# Fitting an antibody to pyridoxamine 5'-phosphate oxidase

A strand tryptophan stands out in this site on pyridoxamine 5'-phosphate oxidase, amid acidic and hydrophobic residues. The binder is an antibody Fv whose heavy chain rests against its ring.

Target: MCPAHGPGPDLAALVGRRLTGVVASWYSHEGERAADPVVVWLRDDRGGCTFVATGSDWCLIVADDRPHADVDLGEWGRLDVRDAPHDTPFAPHLGHPVLAAREEHTPLTGRTALELDFPTGTVRCESWDGDLRLTGTGTPR

Starting design: VH: QVQLVQSGAEVKKPGSSVKVSCKASGYTFTKSAISWVRQAPGQGLEWIGGILVKRGRTNYNAKFQGRVTITVDKSTTTAYMELSSLRSEDTAVYFCARGANRPYHGALDVWGQGTTVTVSS VL: DIQMTQSPSSLSASVGDRVTITCKASQSVIKFLAWYQQKPGKAPKFLIYAASYLASGVPDRFSGSGSGTDFTLTISSLQPEDFATYFCQQYLRAPLTFGQGTKLEIK

Predicted starting complex, target first:
Amino acid sequence: MCPAHGPGPDLAALVGRRLTGVVASWYSHEGERAADPVVVWLRDDRGGCTFVATGSDWCLIVADDRPHADVDLGEWGRLDVRDAPHDTPFAPHLGHPVLAAREEHTPLTGRTALELDFPTGTVRCESWDGDLRLTGTGTPR
Amino acid sequence: QVQLVQSGAEVKKPGSSVKVSCKASGYTFTKSAISWVRQAPGQGLEWIGGILVKRGRTNYNAKFQGRVTITVDKSTTTAYMELSSLRSEDTAVYFCARGANRPYHGALDVWGQGTTVTVSS
Amino acid sequence: DIQMTQSPSSLSASVGDRVTITCKASQSVIKFLAWYQQKPGKAPKFLIYAASYLASGVPDRFSGSGSGTDFTLTISSLQPEDFATYFCQQYLRAPLTFGQGTKLEIK
């Protein structure tokens, strides 16, 4: 069973959609910003917006959802939500279609990774020890 | 398994202090927050405060500021809450709870079993 | 402080019923809202976070909705194990605050 968040969007439906924008949520506490985004939103040319984050159970959440405003968490820090065209491994893939999408699962956690192939390379989104980890693994095509 | 195991029940006199422990296991302790929440008999839940474990940063409910100290020992993966100048209205079950992954530190996804603290003359 | 108010304070229902519990925040919490289930003598159990995402192991008969100030927990077909007290909680900012609870009893 995927323990937390259901199947998310149909991965086949992502294929052929062109990546038109990336929005990211960045956590900071006492002026120290985390190096990696907490959440990304992937905008496409069909009006879709794919939310990618980690859940409380370490799983990878993939859902249809839209960016929120900045959030002040008080003494717990803050979330700043910004367009991120250049600040994630998705940057070289803006304007390019998704050629393929794949997921990885484990029995205990459910979804742990999503890989998206573009003509320009691959981005791997994974839950790594509870944090969102984005890596580019590809050579441009 | 992710698990929080708390120390045993305490009976205290007014004016004294209590220190409750919360032993965490089954996950990377330094990537979490630990909150303390209490529940008086027949009452709702009240947040006391919490700690971001990695840097030891605390955040207290103003109601308890000056009477509460929350600490961690990373080597034993244990959090502590000490409440001083106890009064009869501090009689409650005290829970530790893990704050979820960033940014969800305030969502409390794993709870200890609770520690009953009774304050009576 | 952000005050959380639940409705109703208690309700009686039968197995198989659809149950709706509401939670209202005194100011917007966006979607930074969690739901918990608590049985007598037990710790609260994490049900839902971010208003609508189910926690691990929570049956799909539970759902959450809402944003801003008005939130709803729904149990689509009540089961015997669902009789408990339910709390909402905002986590937009400190102090973290809980609703007063809704006790769900068997009719």
């Amino acid at each position: 069973m995927c323990p937390a968040h259901g199947p998310g969007p149909d991965l086949a439906a992502l294929v052929g959609r062109r990546l038109t924008g990336v929005v990211a949520s960045w956590y900071s506490h006492e002026g120290e910003r985390a190096a990696d985004p907490v959440v990304v939103w992937l905008r496409d040319d069909r009006g879709g917006c794919t939310f990618v984050a980690t859940g409380s159970d370490w799983c990878l959440i993939v859902a249809d959802d839209r960016p929120h405003a900045d959030v002040d968490l008080g003494e717990w820090g803050r979330l700043d939500v910004r367009d991120a065209p250049h600040d994630t491994p998705f940057a070289p893939h803006l304007g390019h279609p998704v050629l393929a999408a794949r997921e990885e699962h484990t029995p205990l956690t459910g979804r742990t990774a999503l890989e998206l192939d573009f003509p320009t390379g691959t981005v791997r989104c994974e839950s790594w020890d509870g944090d969102l980890r984005l890596t580019g693994t590809g050579t441009p095509r | 398994q992710v698990q929080l195991v708390q120390s045993g029940a305490e009976v205290k006199k007014p004016g004294s202090s209590v220190k409750v422990s919360c032993k965490a296991s089954g996950y990377t302790f330094t990537k979490s927050a630990i909150s303390w929440v209490r529940q008086a008999p027949g009452q709702g839940l009240e947040w006391i405060g919490g700690i971001l474990v990695k840097r030891g940063r605390t955040n207290y409910n103003a109601k308890f500021q000056g009477r509460v100290t929350i600490t961690v020992d990373k080597s034993t993966t244990t959090a502590y809450m000490e409440l001083s100048s106890l009064r009869s209205e501090d009689t409650a079950v005290y829970f530790c709870a893990r704050g979820a992954n960033r940014p969800y530190h305030g969502a409390l996804d794993v709870w200890g079993q609770g520690t009953t603290v009774t304050v009576s003359s | 402080d952000i005050q959380m108010t639940q409705s109703p304070s208690s309700l009686s229902a039968s197995v198989g019923d659809r149950v709706t519990i509401t939670c209202k925040a005194s100011q917007s919490v966006i979607k930074f809202l969690a739901w918990y289930q608590q049985k007598p003598g037990k710790a609260p159990k994490f049900l839902i976070y971010a208003a609508s995402y189910l926690a691990s192991g929570v049956p799909d008969r539970f759902s959450g909705s809402g944003s801003g100030t008005d939130f709803t927990l729904t149990i689509s077909s009540l089961q015997p194990e669902d009789f408990a007290t339910y709390f909402c909680q905002q986590y937009l900012r400190a102090p973290l605050t809980f609703g007063q609870g809704t006790k769900l009893e068997i009719k």

Structures and outcomes here are computed, so a prediction rather than an experiment decides each verdict. H: and L: mark the binder's heavy and light chains, and unprefixed residues, such as that tryptophan, W76, are the target's. Numbering is sequential along each chain. Each step modifies the current lead, the best design so far.

## CDR-H2 and the light-chain surface

Problem: H:R55 pairs with E32, H:N59 touches E75 and W76, and H:P103 touches L79. L:Y53 meets F51 and A63 and hydrogen-bonds to D65. Would H:R55L/H:N59H/H:P103E/L:Y53K give a stronger or weaker predicted binder?

Solution: Weaker. No reliable pose emerges, so contacts cannot explain the loss.

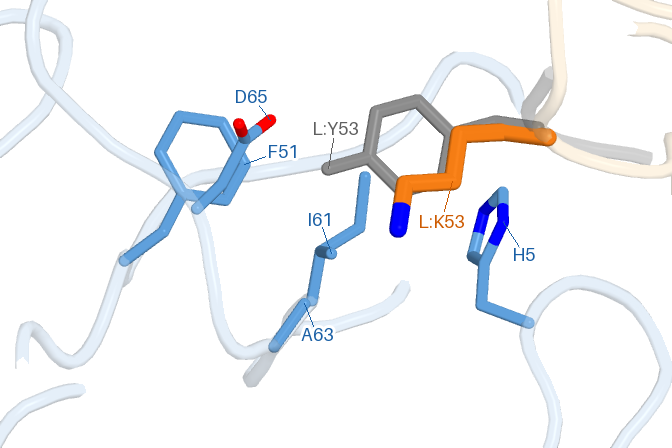
L:Y53K, laid onto the earlier pose, with the old side chain gray, the new one orange and target F51, A63 and D65 blue. In every panel, a dashed line is a polar contact in that particular model; the text follows the consensus of the predictions, so the two can differ.

Problem: H:R55 and L:Y53 sit as before, H:H105 grazes Y27 and W76, and L:L96 has no steady partner. Does H:R55F/H:H105Y/L:Y53F/L:L96W retain, exceed or fall short of the lead's predicted binding?

Solution: It exceeds it and becomes the current lead. H:Y105 and L:W96 meet W76, L:F53 lies against H5, F51 and I61, and H:F55 grazes Y27. Added aromatic packing plausibly outweighs the lost polar bonds.

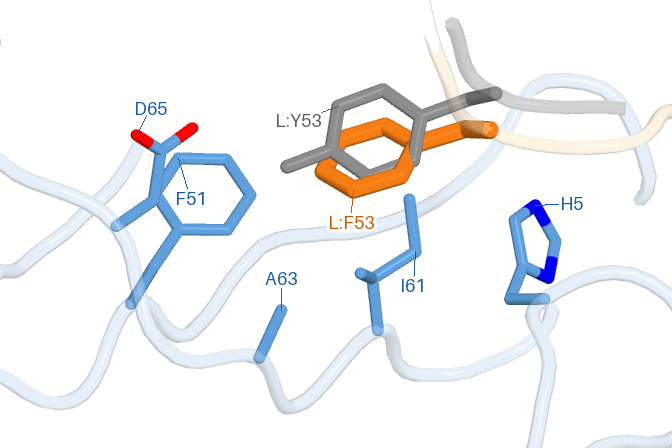
L:Y53F beside target H5, F51, I61 and D65.

Problem: H:L52 touches W76, and H:R57 hydrogen-bonds to H29 and, through its backbone, W76. L:Y49 bonds to H5 and S56's backbone and touches I61, while L:S56 meets D57. Does H:L52F/H:R57H/L:Y49L/L:S56K weaken the modelled interaction?

Solution: Yes, it does. H:F52 adds Y27 and H:H57 keeps arginine's contacts, but both new light-chain residues only skim the target, and L:K31 loses its salt bridge to D65. The loosened light chain is the likely cost.

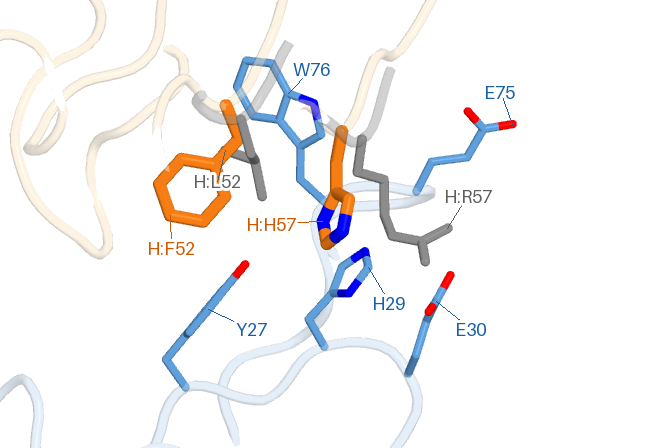
H:R57H/H:L52F near target Y27, H29 and W76.

## The heavy-chain loops and their surroundings

Problem: H:Y105 rests on W76. Carrying H:Y105D, how would the binder fare against the current lead?

Solution: Likely better, and this substitution is carried forward. H:D105 holds no steady contact, but H:Y104 now settles against Y27, L73 and L79 as H:R102 leaves Y27 and V38. The gain seems indirect, arising from a rearranged loop.

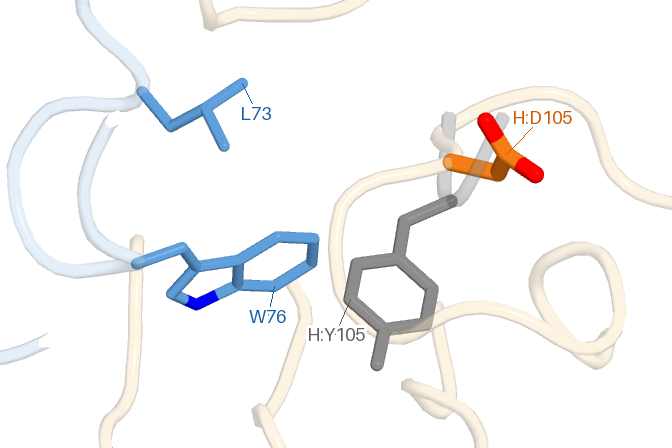
H:Y105D near target L73 and W76.

Problem: In the current lead, H:F55 touches H29, H:N101 grazes S56 and W58, H:R102 bonds to T54's backbone, and H:Y104 covers Y27, V38, L73 and L79. Is H:F55R/H:N101H/H:R102Y/H:Y104L predicted to engage the target more strongly?

Solution: No, less strongly. H:H101 bonds to H5, and H:Y102 packs broadly and bonds to S25 and H68. However, H:R55 finds no stable partner and H:L104 reaches only L73 and W76, so losing both original rings may outweigh those gains.

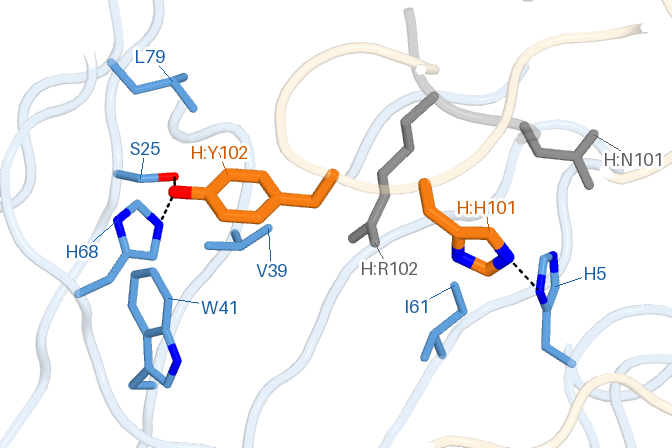
H:R102Y/H:N101H near target H5, S25 and H68, with the old binder laid onto the new pose.

Problem: H:R57 pairs with E30 and E75, H:P103 touches Y27, H:Y104 covers its hydrophobic patch, and L:K31 pairs with D65. How would predicted binding shift with H:R57Y/H:P103L/H:Y104L/L:K31Y?

Solution: It would likely weaken. H:Y57 meets H29 and L:Y31 meets H68, but neither can form a salt bridge, and neither leucine holds a contact. Lost charge pairing and lost packing may both contribute.

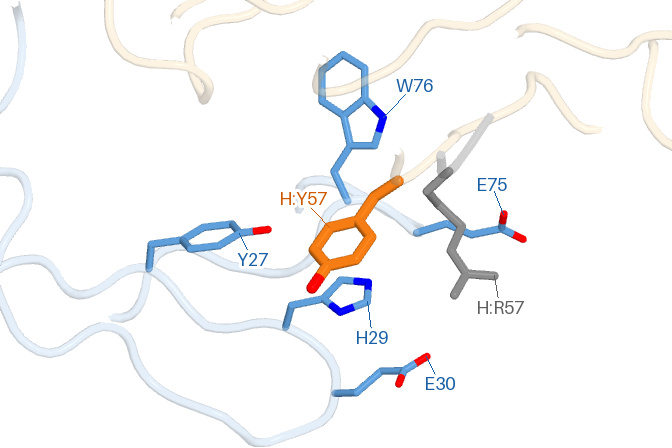
H:R57Y beside target H29, E30, E75 and W76.

Problem: H:I51 and H:T58 graze W76, H:Y104 occupies its patch, and H:D109 touches S56. Would you expect H:I51R/H:T58V/H:Y104K/H:D109G to make a stronger or weaker binder?

Solution: Far weaker, by prediction. H:R51 and H:V58 stay marginal, H:G109 lets go of S56, and H:K104 keeps only L79. A charged side chain probably suits that nonpolar patch poorly, though its effect is not isolated.

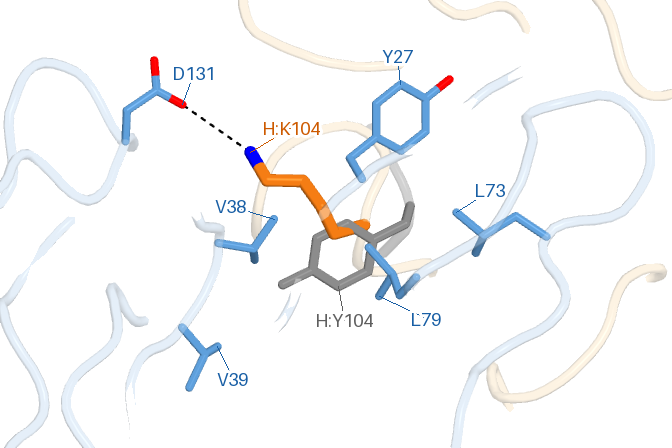
H:Y104K among target Y27, V38, L73 and L79.

Problem: H:F55 lies against H29. Does H:F55R alone, which restores the starting residue, retain, exceed or fall short of the lead's computed binding?

Solution: It falls far short. Arginine only brushes H29 and does not recover the original salt bridge to E32. A flat ring apparently fits against this histidine much better than a flexible, charged chain.

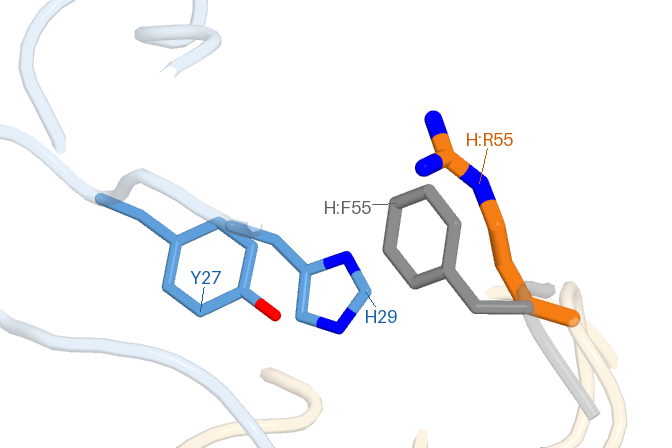
H:F55R beside target Y27 and H29.

## The hydrophobic patch and the acidic residues

Problem: H:Y104 covers its patch, L:K31 pairs with D65, L:F53 touches F51 and I61, and L:L92 touches V71. Is H:Y104L/L:K31G/L:F53Y/L:L92F predicted to weaken the interaction?

Solution: Yes. L:F92 keeps V71, but H:L104 loses V38, L:G31 loses D65, and L:Y53 merely skims A63, D64 and D65. Several losses probably add up.

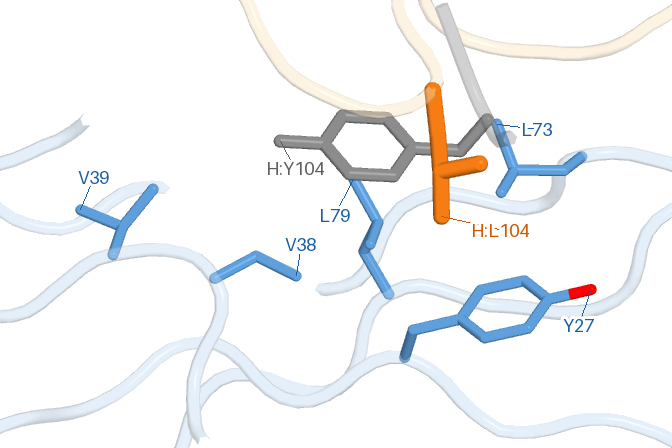
H:Y104L among target Y27, V38, L73 and L79.

Problem: H:K31 pairs with D129 and D131, H:R57 with E30 and E75, and L:K31 with D65, while H:Y104 packs as before. How would H:K31R/H:R57K/H:Y104L/L:K31N fare against the current lead?

Solution: Likely worse. The heavy-chain salt bridges survive, but H:R31 sits near the like-charged R133, H:L104 loses L73, and L:N31 scarcely reaches D65. Any of these could be responsible.

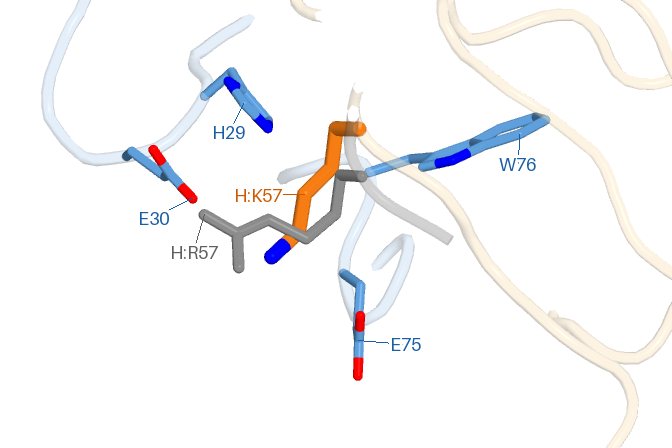
H:R57K near target E30, E75 and W76.

Problem: H:T58 grazes E75 and W76, H:N101 grazes S56 and W58, H:Y104 fills its patch, and L:S56 touches D57. Will H:T58Q/H:N101G/H:Y104E/L:S56D let the modelled binder engage more strongly?

Solution: No, far less strongly, and no dependable pose is predicted. Placing acids against a nonpolar patch and beside D57 could be costly, but there are no contacts to confirm it.

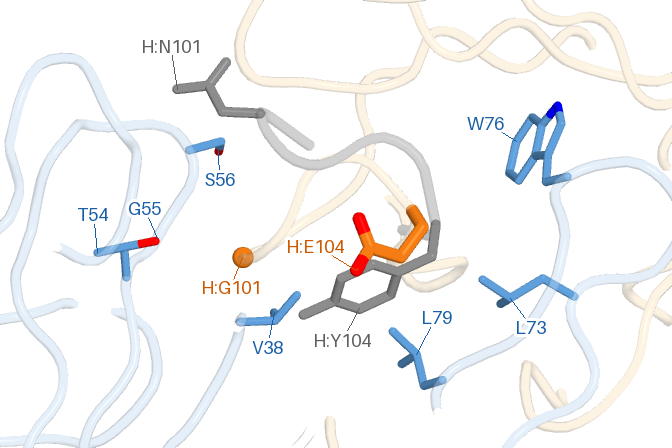
H:Y104E/H:N101G near target V38, S56, L73 and L79.

## Loop flanks and the tryptophan's neighbours

Problem: H:T28 grazes D129, H:F55 rests on H29, H:D109 touches S56, and L:L54 grazes A4. How would computed binding shift with H:T28D/H:F55L/H:D109L/L:L54F?

Solution: It would likely weaken. H:L109 keeps S56 and L:F54 stays peripheral, while H:D28 and H:L55 lack steady partners and H:K31 loses its bridge to D131. The missing ring at H29 and repulsion near D129 are plausible causes.

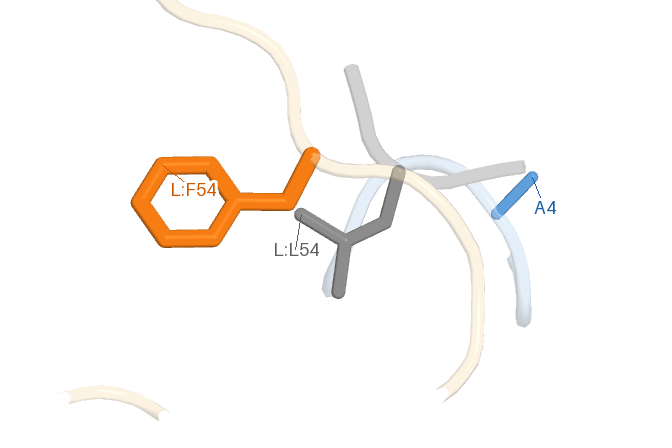
L:L54F beside target A4.

Problem: H:A107 has no lasting contact with the target. Would H:A107G give a stronger or weaker predicted binder?

Solution: Weaker. Glycine just brushes S56, and H:Y104 loses Y27. Removing the methyl group may loosen CDR-H3 and unsettle its packing.

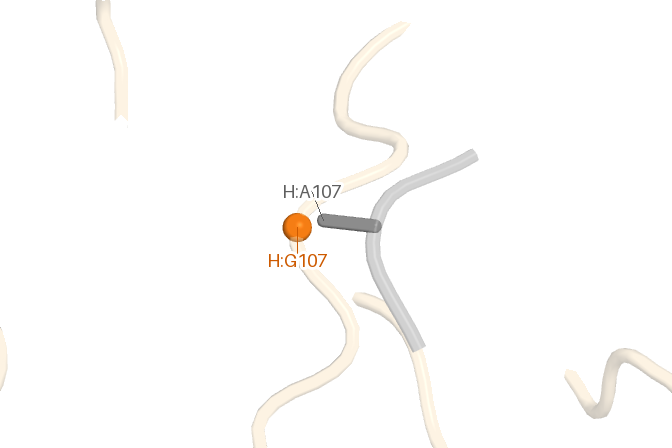
H:A107G, with no target residue close enough to draw.

Problem: H:A33 touches W76, H:R57 pairs with E30 and E75, H:R102 bonds to T54's backbone, and H:D105 lacks a steady partner. Does H:A33I/H:R57K/H:R102Y/H:D105Y retain, exceed or fall short of the lead's predicted binding?

Solution: It exceeds it and becomes the current lead. H:I33 sets a larger hydrophobic group against W76, and H:K57 keeps E30 and meets H29. H:Y102 only skims V38 and T54, and H:Y105 holds no contact. Fuller packing around W76 may help, but no single substitution can be credited.

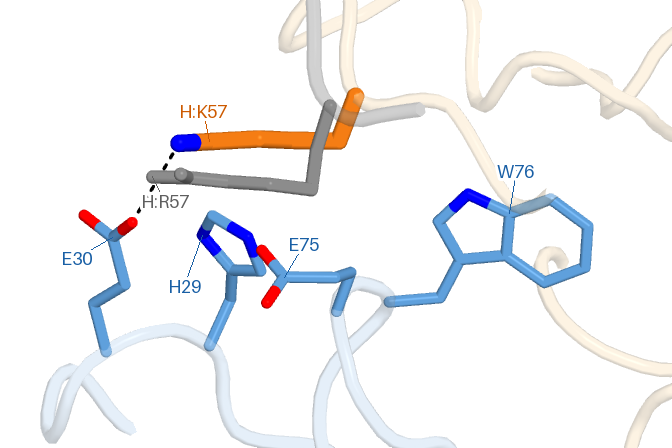
H:R57K beside target H29, E30, E75 and W76.

## The whole interface

This last lead is the best overall, with far better predicted binding than the start and a moderately confident modelled interface. It carries H:A33I/H:R55F/H:R57K/H:R102Y/H:H105Y/L:Y53F/L:L96W.

Final design: VH: QVQLVQSGAEVKKPGSSVKVSCKASGYTFTKSIISWVRQAPGQGLEWIGGILVKFGKTNYNAKFQGRVTITVDKSTTTAYMELSSLRSEDTAVYFCARGANYPYYGALDVWGQGTTVTVSS VL: DIQMTQSPSSLSASVGDRVTITCKASQSVIKFLAWYQQKPGKAPKFLIYAASFLASGVPDRFSGSGSGTDFTLTISSLQPEDFATYFCQQYLRAPWTFGQGTKLEIK

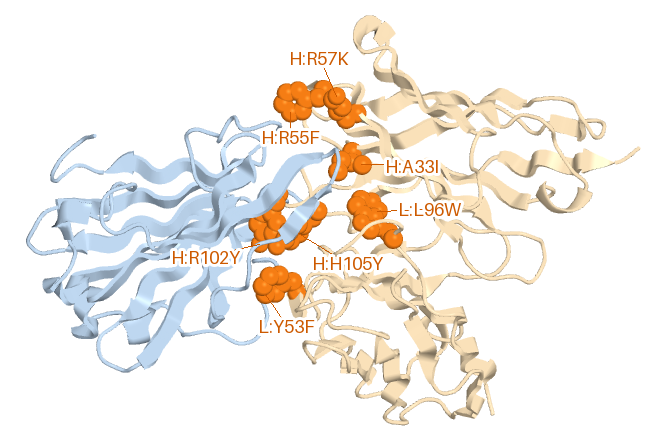
The final complex, with the target pale blue, the binder pale orange and side chains changed from the start as orange spheres.

The predictions favor surrounding W76 with mostly hydrophobic side chains: H:I33, H:L52 and L:W96, alongside H:N59. They favor a ring against H29, where H:F55 has direct support from a single substitution. On the light chain, they favor aromatic L:Y49 and L:F53 around I61, with L:F32 and L:L92 on V71.

They also favor positive charges facing the target's acids: H:K31 at D129 and D131, H:K57 at E30, and L:K31 at D65.

CDR-H3 appears to depend on context. Aspartate beats tyrosine at H:105 alone, yet tyrosine returns in the best design. Every variant replacing H:Y104 fares worse, though always alongside other substitutions, and that ring is not among the final steady contacts. The predictions argue for keeping it, and for avoiding charge at H:104, arginine at H:55, glycine at H:107 and the loss of lysine at L:31.